The target is the crossover junction endodeoxyribonuclease RuvC from Fokinia.

Target sequence: MTYHVIGIDPGLRTTGWAILVKDKQNRNIHHAASGIIQSTNYQDDAERLYHIFAQLKEVIKYFSIDFAAIENTYVNKNAKTSIRLAQTRTAAMLACREHDISIKEYQAKTIKKRISGNGNADKETIMQYICLHLDIKIEEISPKIVMDQSDAIAIALCCISEID

Starting binder sequence: MSKYEIKAENERDARGGIRALRKELGIELENIEIDGNVARFEAESAPDFDGTLVTLLPDEDDPDEGIKQFTVRRID

Folding the sequences together gives this model.
């Protein structure tokens, strides 16, 4: 009687993930877990991407995920950075596909507007609204969590909020 | 049964990892031993999250309010 959503935030050095759970009856949403996958200590791109893929598969398997949400990637001015982000996003999408999970894609502006009403809100503001939605005390959230995980939580929240 | 280790920054977080595996993931844990920031246990199957730092945000049912962070790895 619950929906399990994983939000995935592919990154160059870390990939963020966050799992939210929605009760179908009372529509309450709670944070089940979130985290980061480090990708900075690999000399081989293939091993780096496989590590991200394998870790996400493990998370998806054990948390019984129903839907995955991923942010659309902007092409930035650095071509190498854009390629590496696309590779990481692909590894995440393949991990979801291995478990036959529906993947939903969102633009950053859409996520921010749905959560806060402001498509240009900063991370601290987004985390404040996340805490409001999830009934969490913001004063207990460290700046490191805001920096590393708030985007993944926001992506998951954007997706799970529209599921009936 | 296989052997696993939760590693955290402190005992509170290690205990949080144990609760998460039991409560959120429904895993039967046996022979739980807590030694400071490390918790060891046995299970038929548990995740190998060694490459992933797991975070639990506080909620109403958490007796130790606050953020908890840990990794889990298989050690045998």
């Amino acid at each position: 009687m619950t929906y399990h959503v994983i939000g995935i935030d592919p990154g160059l050095r870390t990939t963020g993930w966050a799992i939210l759970v929605k009760d179908k009856q009372n529509r309450n949403i709670h944070h089940a877990a979130s985290g980061i996958i480090q990708s900075t200590n690999y000399q081989d791109d293939a091993e780096r991407l496989y590590h991200i893929f394998a870790q996400l598969k493990e998370v998806i398997k054990y948390f019984s995920i129903d839907f995955a949400a991923i942010e659309n990637t902007y092409v930035n001015k650095n071509a190498k950075t854009s390629i590496r982000l696309a590779q990481t996003r692909t590894a995440a999408m393949l991990a979801c596909r291995e478990h036959d999970i529906s993947i939903k894609e969102y633009q950053a502006k859409t996520i921010k507007k749905r959560i806060s009403g402001n498509g240009n809100a900063d991370k601290e503001t987004i985390m404040q609204y996340i805490c409001l939605h999830l009934d969490i005390k913001i004063e207990e959230i460290s700046p490191k969590i805001v920096m590393d995980q708030s985007d993944a939580i926001a992506i998951a929240l954007c997706c799970i909020s529209e599921i009936d | 049964m296989s052997k696993y280790e939760i590693k955290a920054e402190n005992e509170r977080d290690a205990r949080g990892g144990i609760r998460a595996l039991r409560k959120e993931l429904g895993i039967e844990l046996e022979n739980i031993e807590i030694d400071g920031n490390v918790a060891r246990f046995e299970a038929e199957s548990a995740p190998d999250f060694d490459g992933t730092l797991v975070t639990l945000l506080p909620d109403e049912d958490d007796p130790d309010e606050g953020i908890k962070q840990f990794t889990v790895r298989r050690i045998d």

Every structure and outcome below is a computed prediction, and none has been checked by experiment.

Problem: Each mutant is made from, and compared with, the parent sequence, meaning the best binder so far. In the starting binder's first helix, Glu24 grazes the target's His30 and Ala32, and Leu25 rests on its Tyr62 and Phe63. What follows from changing Glu24 to Met and Leu25 to Ala?

Solution: The mutant ranks worse and is set aside. Met24 takes over the two target rings, while Ala25 has no steady contact, and two hydrogen bonds to the target's Gln55 disappear. Methionine may be an incomplete substitute for the lost leucine packing.

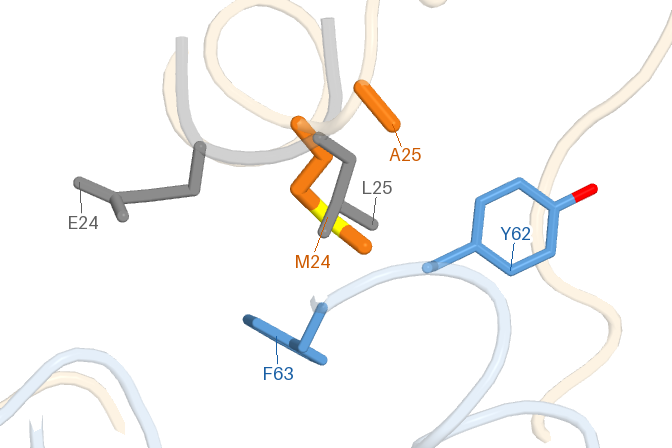
Glu24 to Met and Leu25 to Ala beside target Tyr62 and Phe63, with the old binder laid onto the new pose, old side chains gray, new ones orange and target residues blue. These views use one predicted model apiece and draw its polar contacts as dashes; only those that persist from model to model count as bonds in the text.

Problem: The binder's Ala46 hydrogen-bonds through its backbone to target Tyr62, Leu57 lies against target His31 and Ile136, and Gln69 brushes target Ile145 and Gln149. How does a mutant with Ala46 to Glu, Leu57 to Phe and Gln69 to His fare?

Solution: It ranks far worse, so the parent sequence stays. The complex cannot be modelled reliably, leaving no contacts to show which change is responsible.

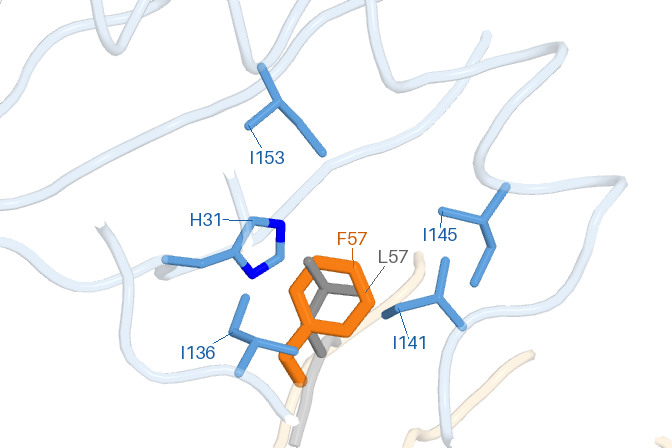
Leu57 to Phe among target His31, Ile136, Ile141, Ile145 and Ile153.

Problem: Pro47, in a binder loop, sits against target Tyr62, and Glu24 only skims the target. What do Glu24 to Lys and Pro47 to Ile do?

Solution: Computed binding goes down sharply, and both are dropped. Lys24 makes little contact. Ile47 still meets target Tyr62, but its neighbors Ala46 and Asp48 lose their backbone hydrogen bonds to target Tyr62 and Glu58. Proline's rigid ring may hold this loop in shape.

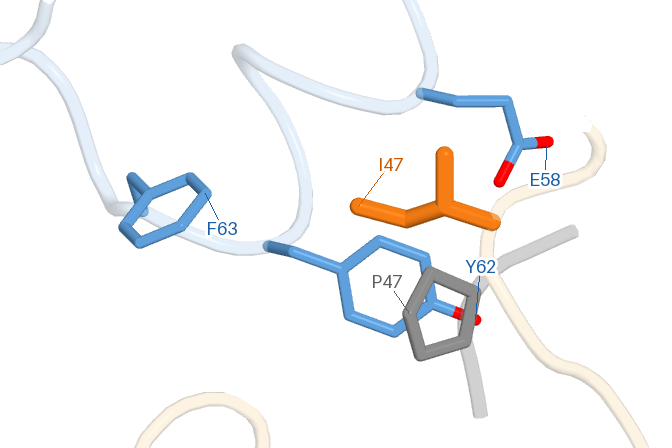
Pro47 to Ile near target Glu58, Tyr62 and Phe63.

Problem: In the same loop, Ser45 hydrogen-bonds to target Tyr62, and the backbone of Thr52 to target Gln55. What is the effect of Ser45 to Gly with Thr52 to Phe?

Solution: The pair is predicted to be harmless but no real gain, and is not kept. The binder shifts, setting Phe52 against target Trp17, while Gly45 hardly reaches target Tyr62. New aromatic packing plausibly offsets lost hydrogen bonds.

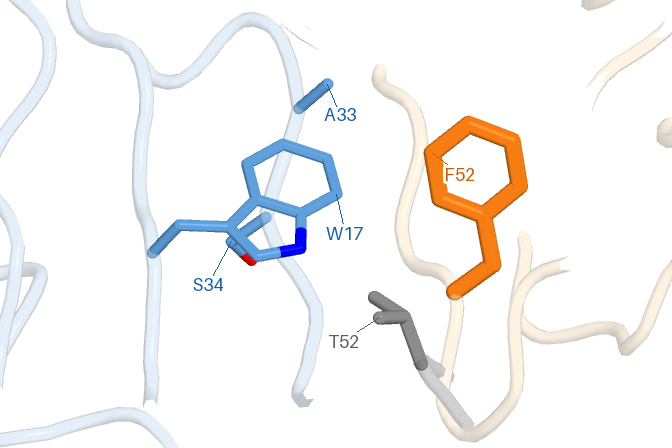
Thr52 to Phe near target Trp17, Ala33 and Ser34, with the old binder laid onto the new pose.

Problem: Val54, on the binder strand that pairs with a target strand, leans on target Trp17. What happens with Val54 to Glu?

Solution: The predicted effect is strongly negative, and valine stays. No dependable pose emerges. The likely cause is that glutamate forces a charge into a nonpolar contact, and it also suits a strand less well than valine.

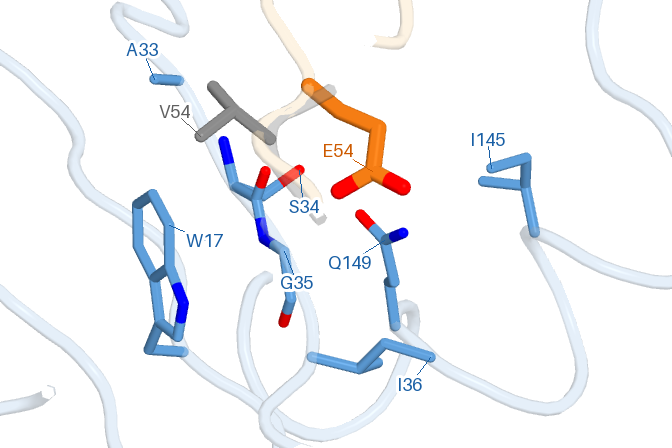
Val54 to Glu, laid onto the earlier pose, near target Trp17, Ile36, Ile145 and Gln149.

Problem: The binder's Pro47 touches target Tyr62, the Gly51 backbone bonds to target Gln55, and Glu60 lies near the like-charged target Asp135. How do Pro47 to Tyr, Gly51 to Gln and Glu60 to Phe rank?

Solution: They rank far worse and are discarded. With the pose uncertain, contacts offer no explanation. Replacing a proline and a glycine could distort the loop, outweighing any relief from charge repulsion.

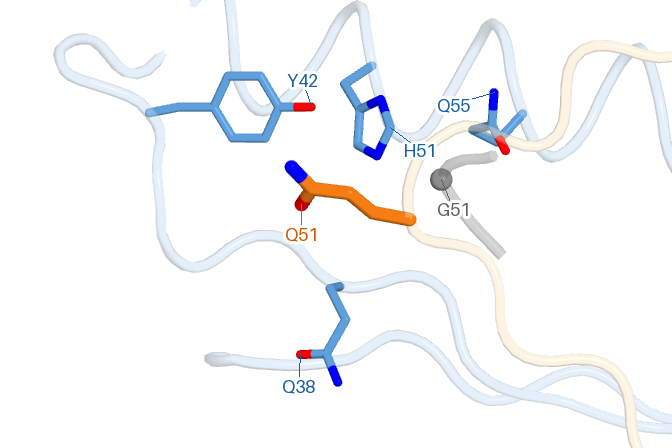
Gly51 to Gln near target Gln38, Tyr42, His51 and Gln55.

Problem: Ala20, in the binder's first helix, has no lasting contact with the target. What does Ala20 to Phe do?

Solution: The modelled interaction gets stronger, and this mutant becomes the parent sequence. Phe20 reaches target Ala33 and Phe63, probably covering a nonpolar patch that alanine is too short to reach. The gain comes although binder Phe49 leaves target Phe63 and two hydrogen bonds to target Gln55 vanish.

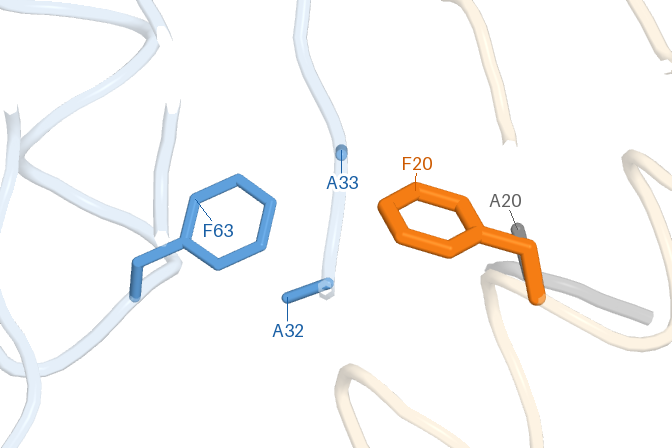
Ala20 to Phe beside target Ala32, Ala33 and Phe63.

Problem: In a later binder loop, Glu65 sits near the like-charged target Glu140, and Ile67 contacts target Ile141. What comes of Glu65 to Tyr and Ile67 to Val?

Solution: Computed binding goes up, and both changes join Phe20 in the parent sequence. Tyr65 lies against target Glu140 and hydrogen-bonds to it, while Val67 settles on target Ile145. Trading repulsion for a neutral hydrogen-bond donor is a plausible reason, though neither change is tested alone.

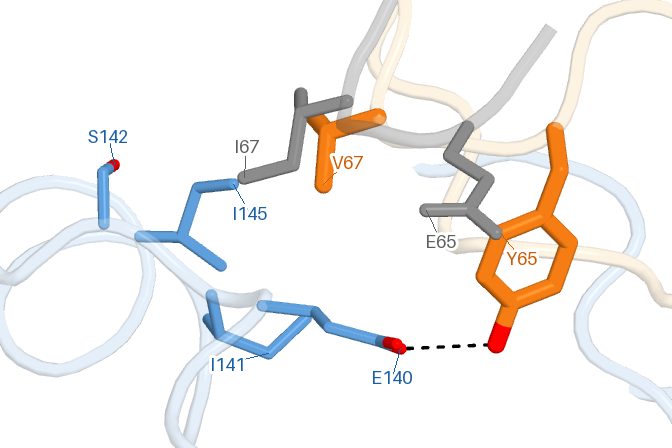
Glu65 to Tyr and Ile67 to Val near target Glu140, Ile141, Ser142 and Ile145.

Problem: The binder's Asp48 makes a backbone hydrogen bond to target Glu58. Leu57 makes one to target His31 and nestles between it and Ile136, while Pro58 covers target Ile136 and Ile141. What about Asp48 to Glu, Leu57 to Thr and Pro58 to Val?

Solution: The modelled interaction gets much weaker, and the parent sequence stands. Glu48 keeps its bond, but Thr57 loses steady contact and Val58 only skims target Asp135 and Ile136. Lost nonpolar packing at these two positions seems the likeliest cause.

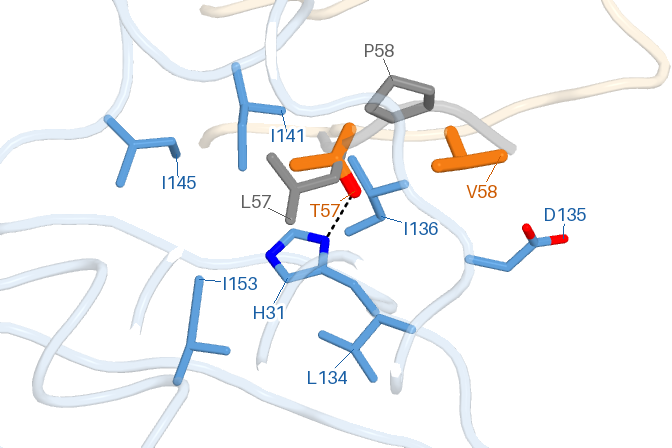
Leu57 to Thr and Pro58 to Val near target His31, Asp135, Ile136 and Ile141.

Problem: The binder's Ser45 hydrogen-bonds to target Tyr62, Phe49 rests on target Glu58 and Val59, and Gln69 grazes target Ile145 and Gln149. How do Ser45 to Asp, Phe49 to Trp and Gln69 to Asn fare?

Solution: The mutant ranks about the same and is not adopted. Asp45 adds a salt bridge to target Lys61, Trp49 extends to target Tyr62 and Phe63, and Asn69 loses touch. The contacts do not explain why these additions bring no net gain.

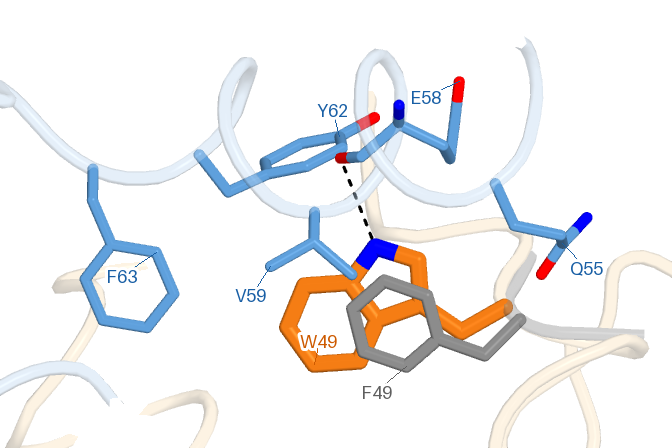
Phe49 to Trp near target Gln55, Glu58, Val59, Tyr62 and Phe63.

Problem: The binder's Pro58 lies on target Ile136 and Ile141. What is the effect of Pro58 to Ser alone?

Solution: It is predicted to be harmful, so proline remains. Ser58 scarcely meets target Ile136, and neighboring Leu57 loses its hydrogen bond to target His31. Proline probably supplies both a nonpolar surface and a fixed backbone.

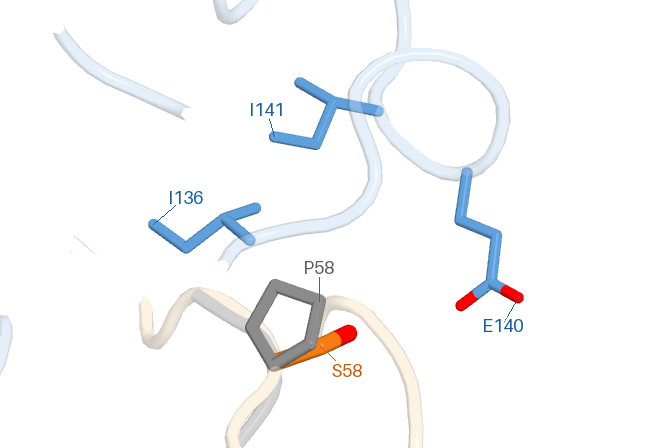
Pro58 to Ser beside target Ile136, Glu140 and Ile141.

Problem: The binder's Thr55 pairs backbone to backbone with target Ser34, and touches and hydrogen-bonds to target Gln149. Leu57 engages target His31 and Ile136. What follows from Thr55 to Ser and Leu57 to Ala?

Solution: Computed binding goes down steeply, and neither is kept. Both smaller residues are left with glancing contacts, and the binder slides so that Val54 pairs with target Ser34 instead. The original side chains may keep the strands in register.

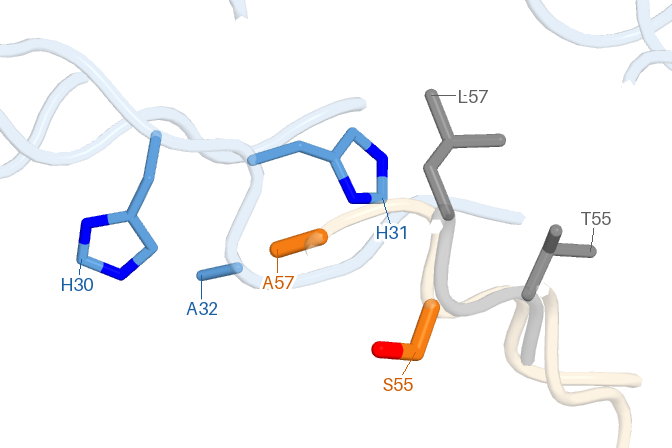
Thr55 to Ser and Leu57 to Ala near target His30, His31 and Ala32, with the old binder laid onto the new pose.

Problem: The binder's Leu25 meets target Tyr62 and Phe63, the Ala46 backbone bonds to target Tyr62, and Phe49 covers target Glu58 and Val59. What do Leu25 to Phe, Ala46 to Gly and Phe49 to Lys do?

Solution: The predicted effect is strongly negative, leaving the parent sequence unchanged. Phe25 finds target His4, Ala32 and Phe63, but Lys49 holds no steady contact, and positions 45, 46 and 48 lose their hydrogen bonds. A more flexible loop without its aromatic anchor may be the cause.

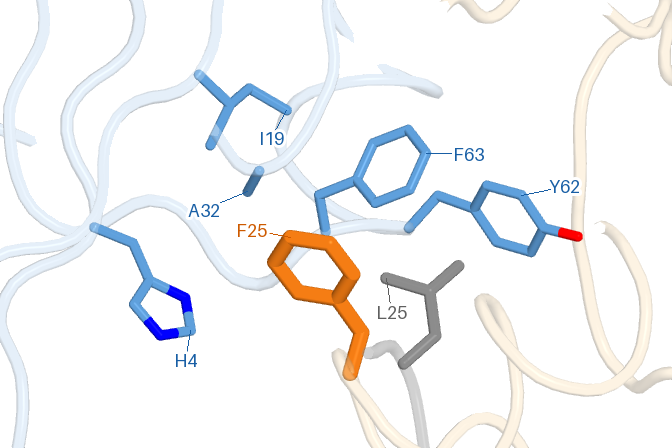
Leu25 to Phe near target His4, Ile19, Ala32, Tyr62 and Phe63.

Problem: Phe41, in a binder strand, has no steady target contact. Ser45 bonds to target Tyr62, and Phe49 lies on target Glu58 and Val59. How do Phe41 to Tyr, Ser45 to Asp and Phe49 to Trp rank?

Solution: The mutant ranks better, and all three enter the parent sequence. Asp45 pairs with target Lys61 while holding Tyr62, and the larger Trp49 ring spans target Trp17, Glu58, Val59, Tyr62 and Phe63. Yet those two changes gave no gain alongside Gln69 to Asn. Tyr41, still without steady contact, may help indirectly, or Asn69 may have masked a benefit.

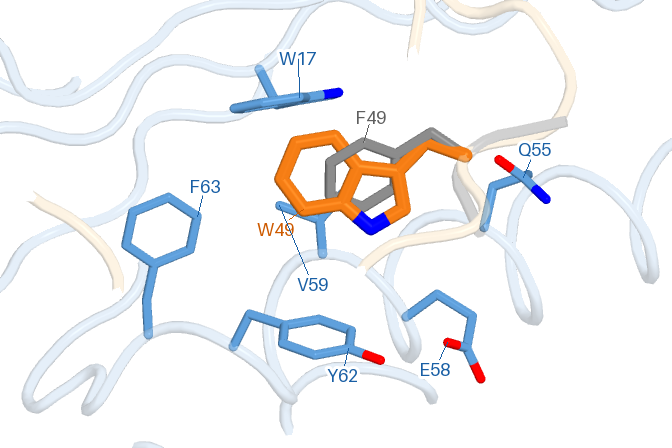
Phe49 to Trp among target Trp17, Gln55, Glu58, Val59, Tyr62 and Phe63.

Problem: The binder's Phe20 sits on target Ala33 and Phe63, and Thr55 pairs with the backbone of target Ser34. What happens with Phe20 to Tyr and Thr55 to Gly?

Solution: The modelled interaction gets far weaker, and both are rejected. The binder moves, with Tyr20 trading its packing for a hydrogen bond to the backbone of target Ala32. Gly55 loses the strand pairing, and Asp45 its salt bridge. Glycine may loosen the strand, and a hydroxyl may suit the nonpolar patch poorly.

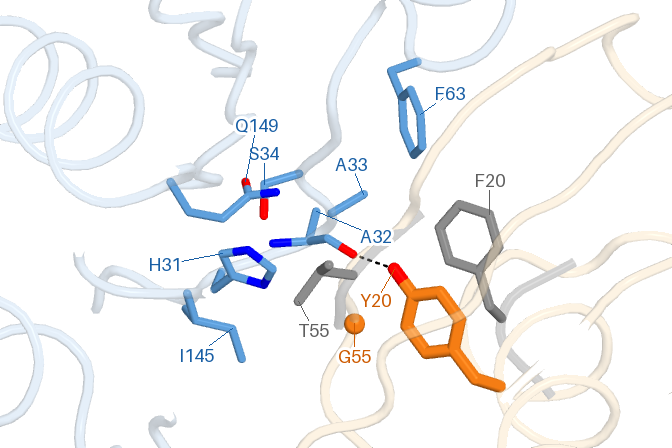
Phe20 to Tyr and Thr55 to Gly near target His31, Ala32, Ala33, Ser34 and Phe63.

Problem: The binder's Asp48 now just brushes target Gln55, Leu53 skims target Ser34, Gly35 and Ile36, and Pro58 rests on target Ile136 and Glu140. What comes of Asp48 to Glu, Leu53 to Phe and Pro58 to Glu?

Solution: The set is predicted to be very harmful and is not carried forward. In a shifted pose, Phe53 pairs with target Ser34 and lodges among target His31, Ile141, Ile145 and Ile153. Glu48 barely makes contact, and Glu58 has no stable partner. The slipped strand, or an acid placed near target Asp135 and Glu140, could outweigh the new packing.

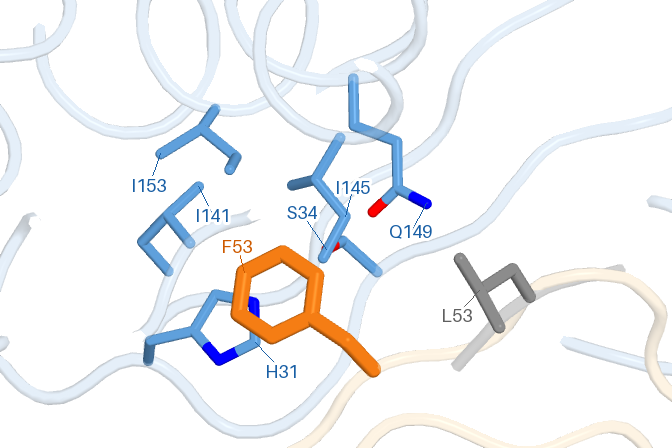
Leu53 to Phe near target His31, Ser34, Ile141, Ile145 and Ile153, with the old binder laid onto the new pose.

Problem: The binder's Leu57 contacts target His31 and Ile136, with a backbone hydrogen bond to His31. What does Leu57 to Pro do?

Solution: Computed binding goes down a long way, and leucine stays. Pro57 still touches target His31 but loses the hydrogen bond and target Ile136. Proline has less reach and no backbone NH. Since mutants carrying Phe, Thr or Ala here also rank far worse, leucine's particular size and shape probably matter.

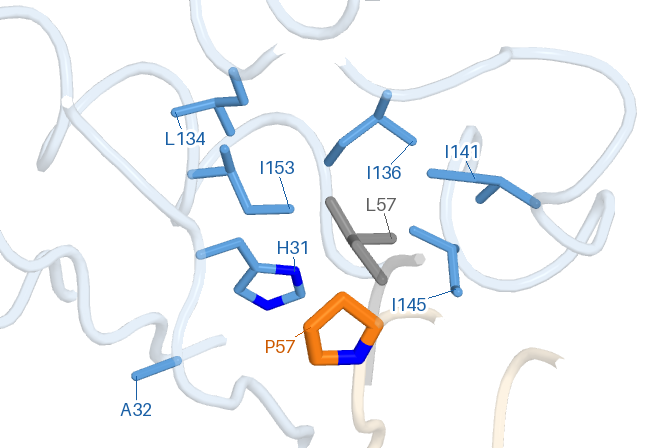
Leu57 to Pro near target His31, Leu134, Ile136, Ile141, Ile145 and Ile153.

The best design carries Ala20 to Phe, Phe41 to Tyr, Ser45 to Asp, Phe49 to Trp, Glu65 to Tyr and Ile67 to Val. It ranks far better than the start, and its interface is predicted with confidence.

Final binder sequence: MSKYEIKAENERDARGGIRFLRKELGIELENIEIDGNVARYEAEDAPDWDGTLVTLLPDEDDPDYGVKQFTVRRID

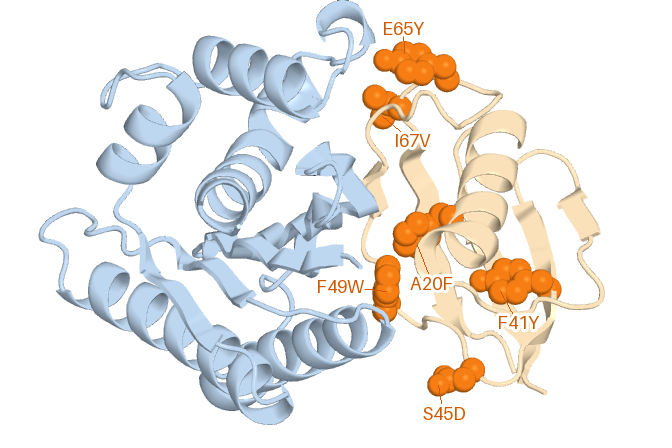
The whole final complex, with the target pale blue, the binder pale orange and the side chains that differ from the start as orange spheres.

The predictions favor a binder strand paired with the target around Ser34, with nonpolar packing on both sides. The strand does best with Val54 and Thr55, followed by Leu57 against target His31 and Ile136 and a rigid Pro58. On the other side, target Ala33, Tyr62 and Phe63 favor hydrophobic cover from binder Phe20, Leu25 and Pro47, with a large aromatic at 49. Binder Asp45 suits target Lys61, and neutral Tyr65 and small, nonpolar Val67 suit target Glu140 and Ile145, although these are only tested in combination.

The predictions argue against a charge at binder position 54, serine at 58 and proline at 57. Less directly, they disfavor other replacements of Leu57 or Pro58, lysine at 49, a smaller residue at 55, and the loss of Pro47. New contacts bring no predicted gain when the binder shifts out of its original pose to make them.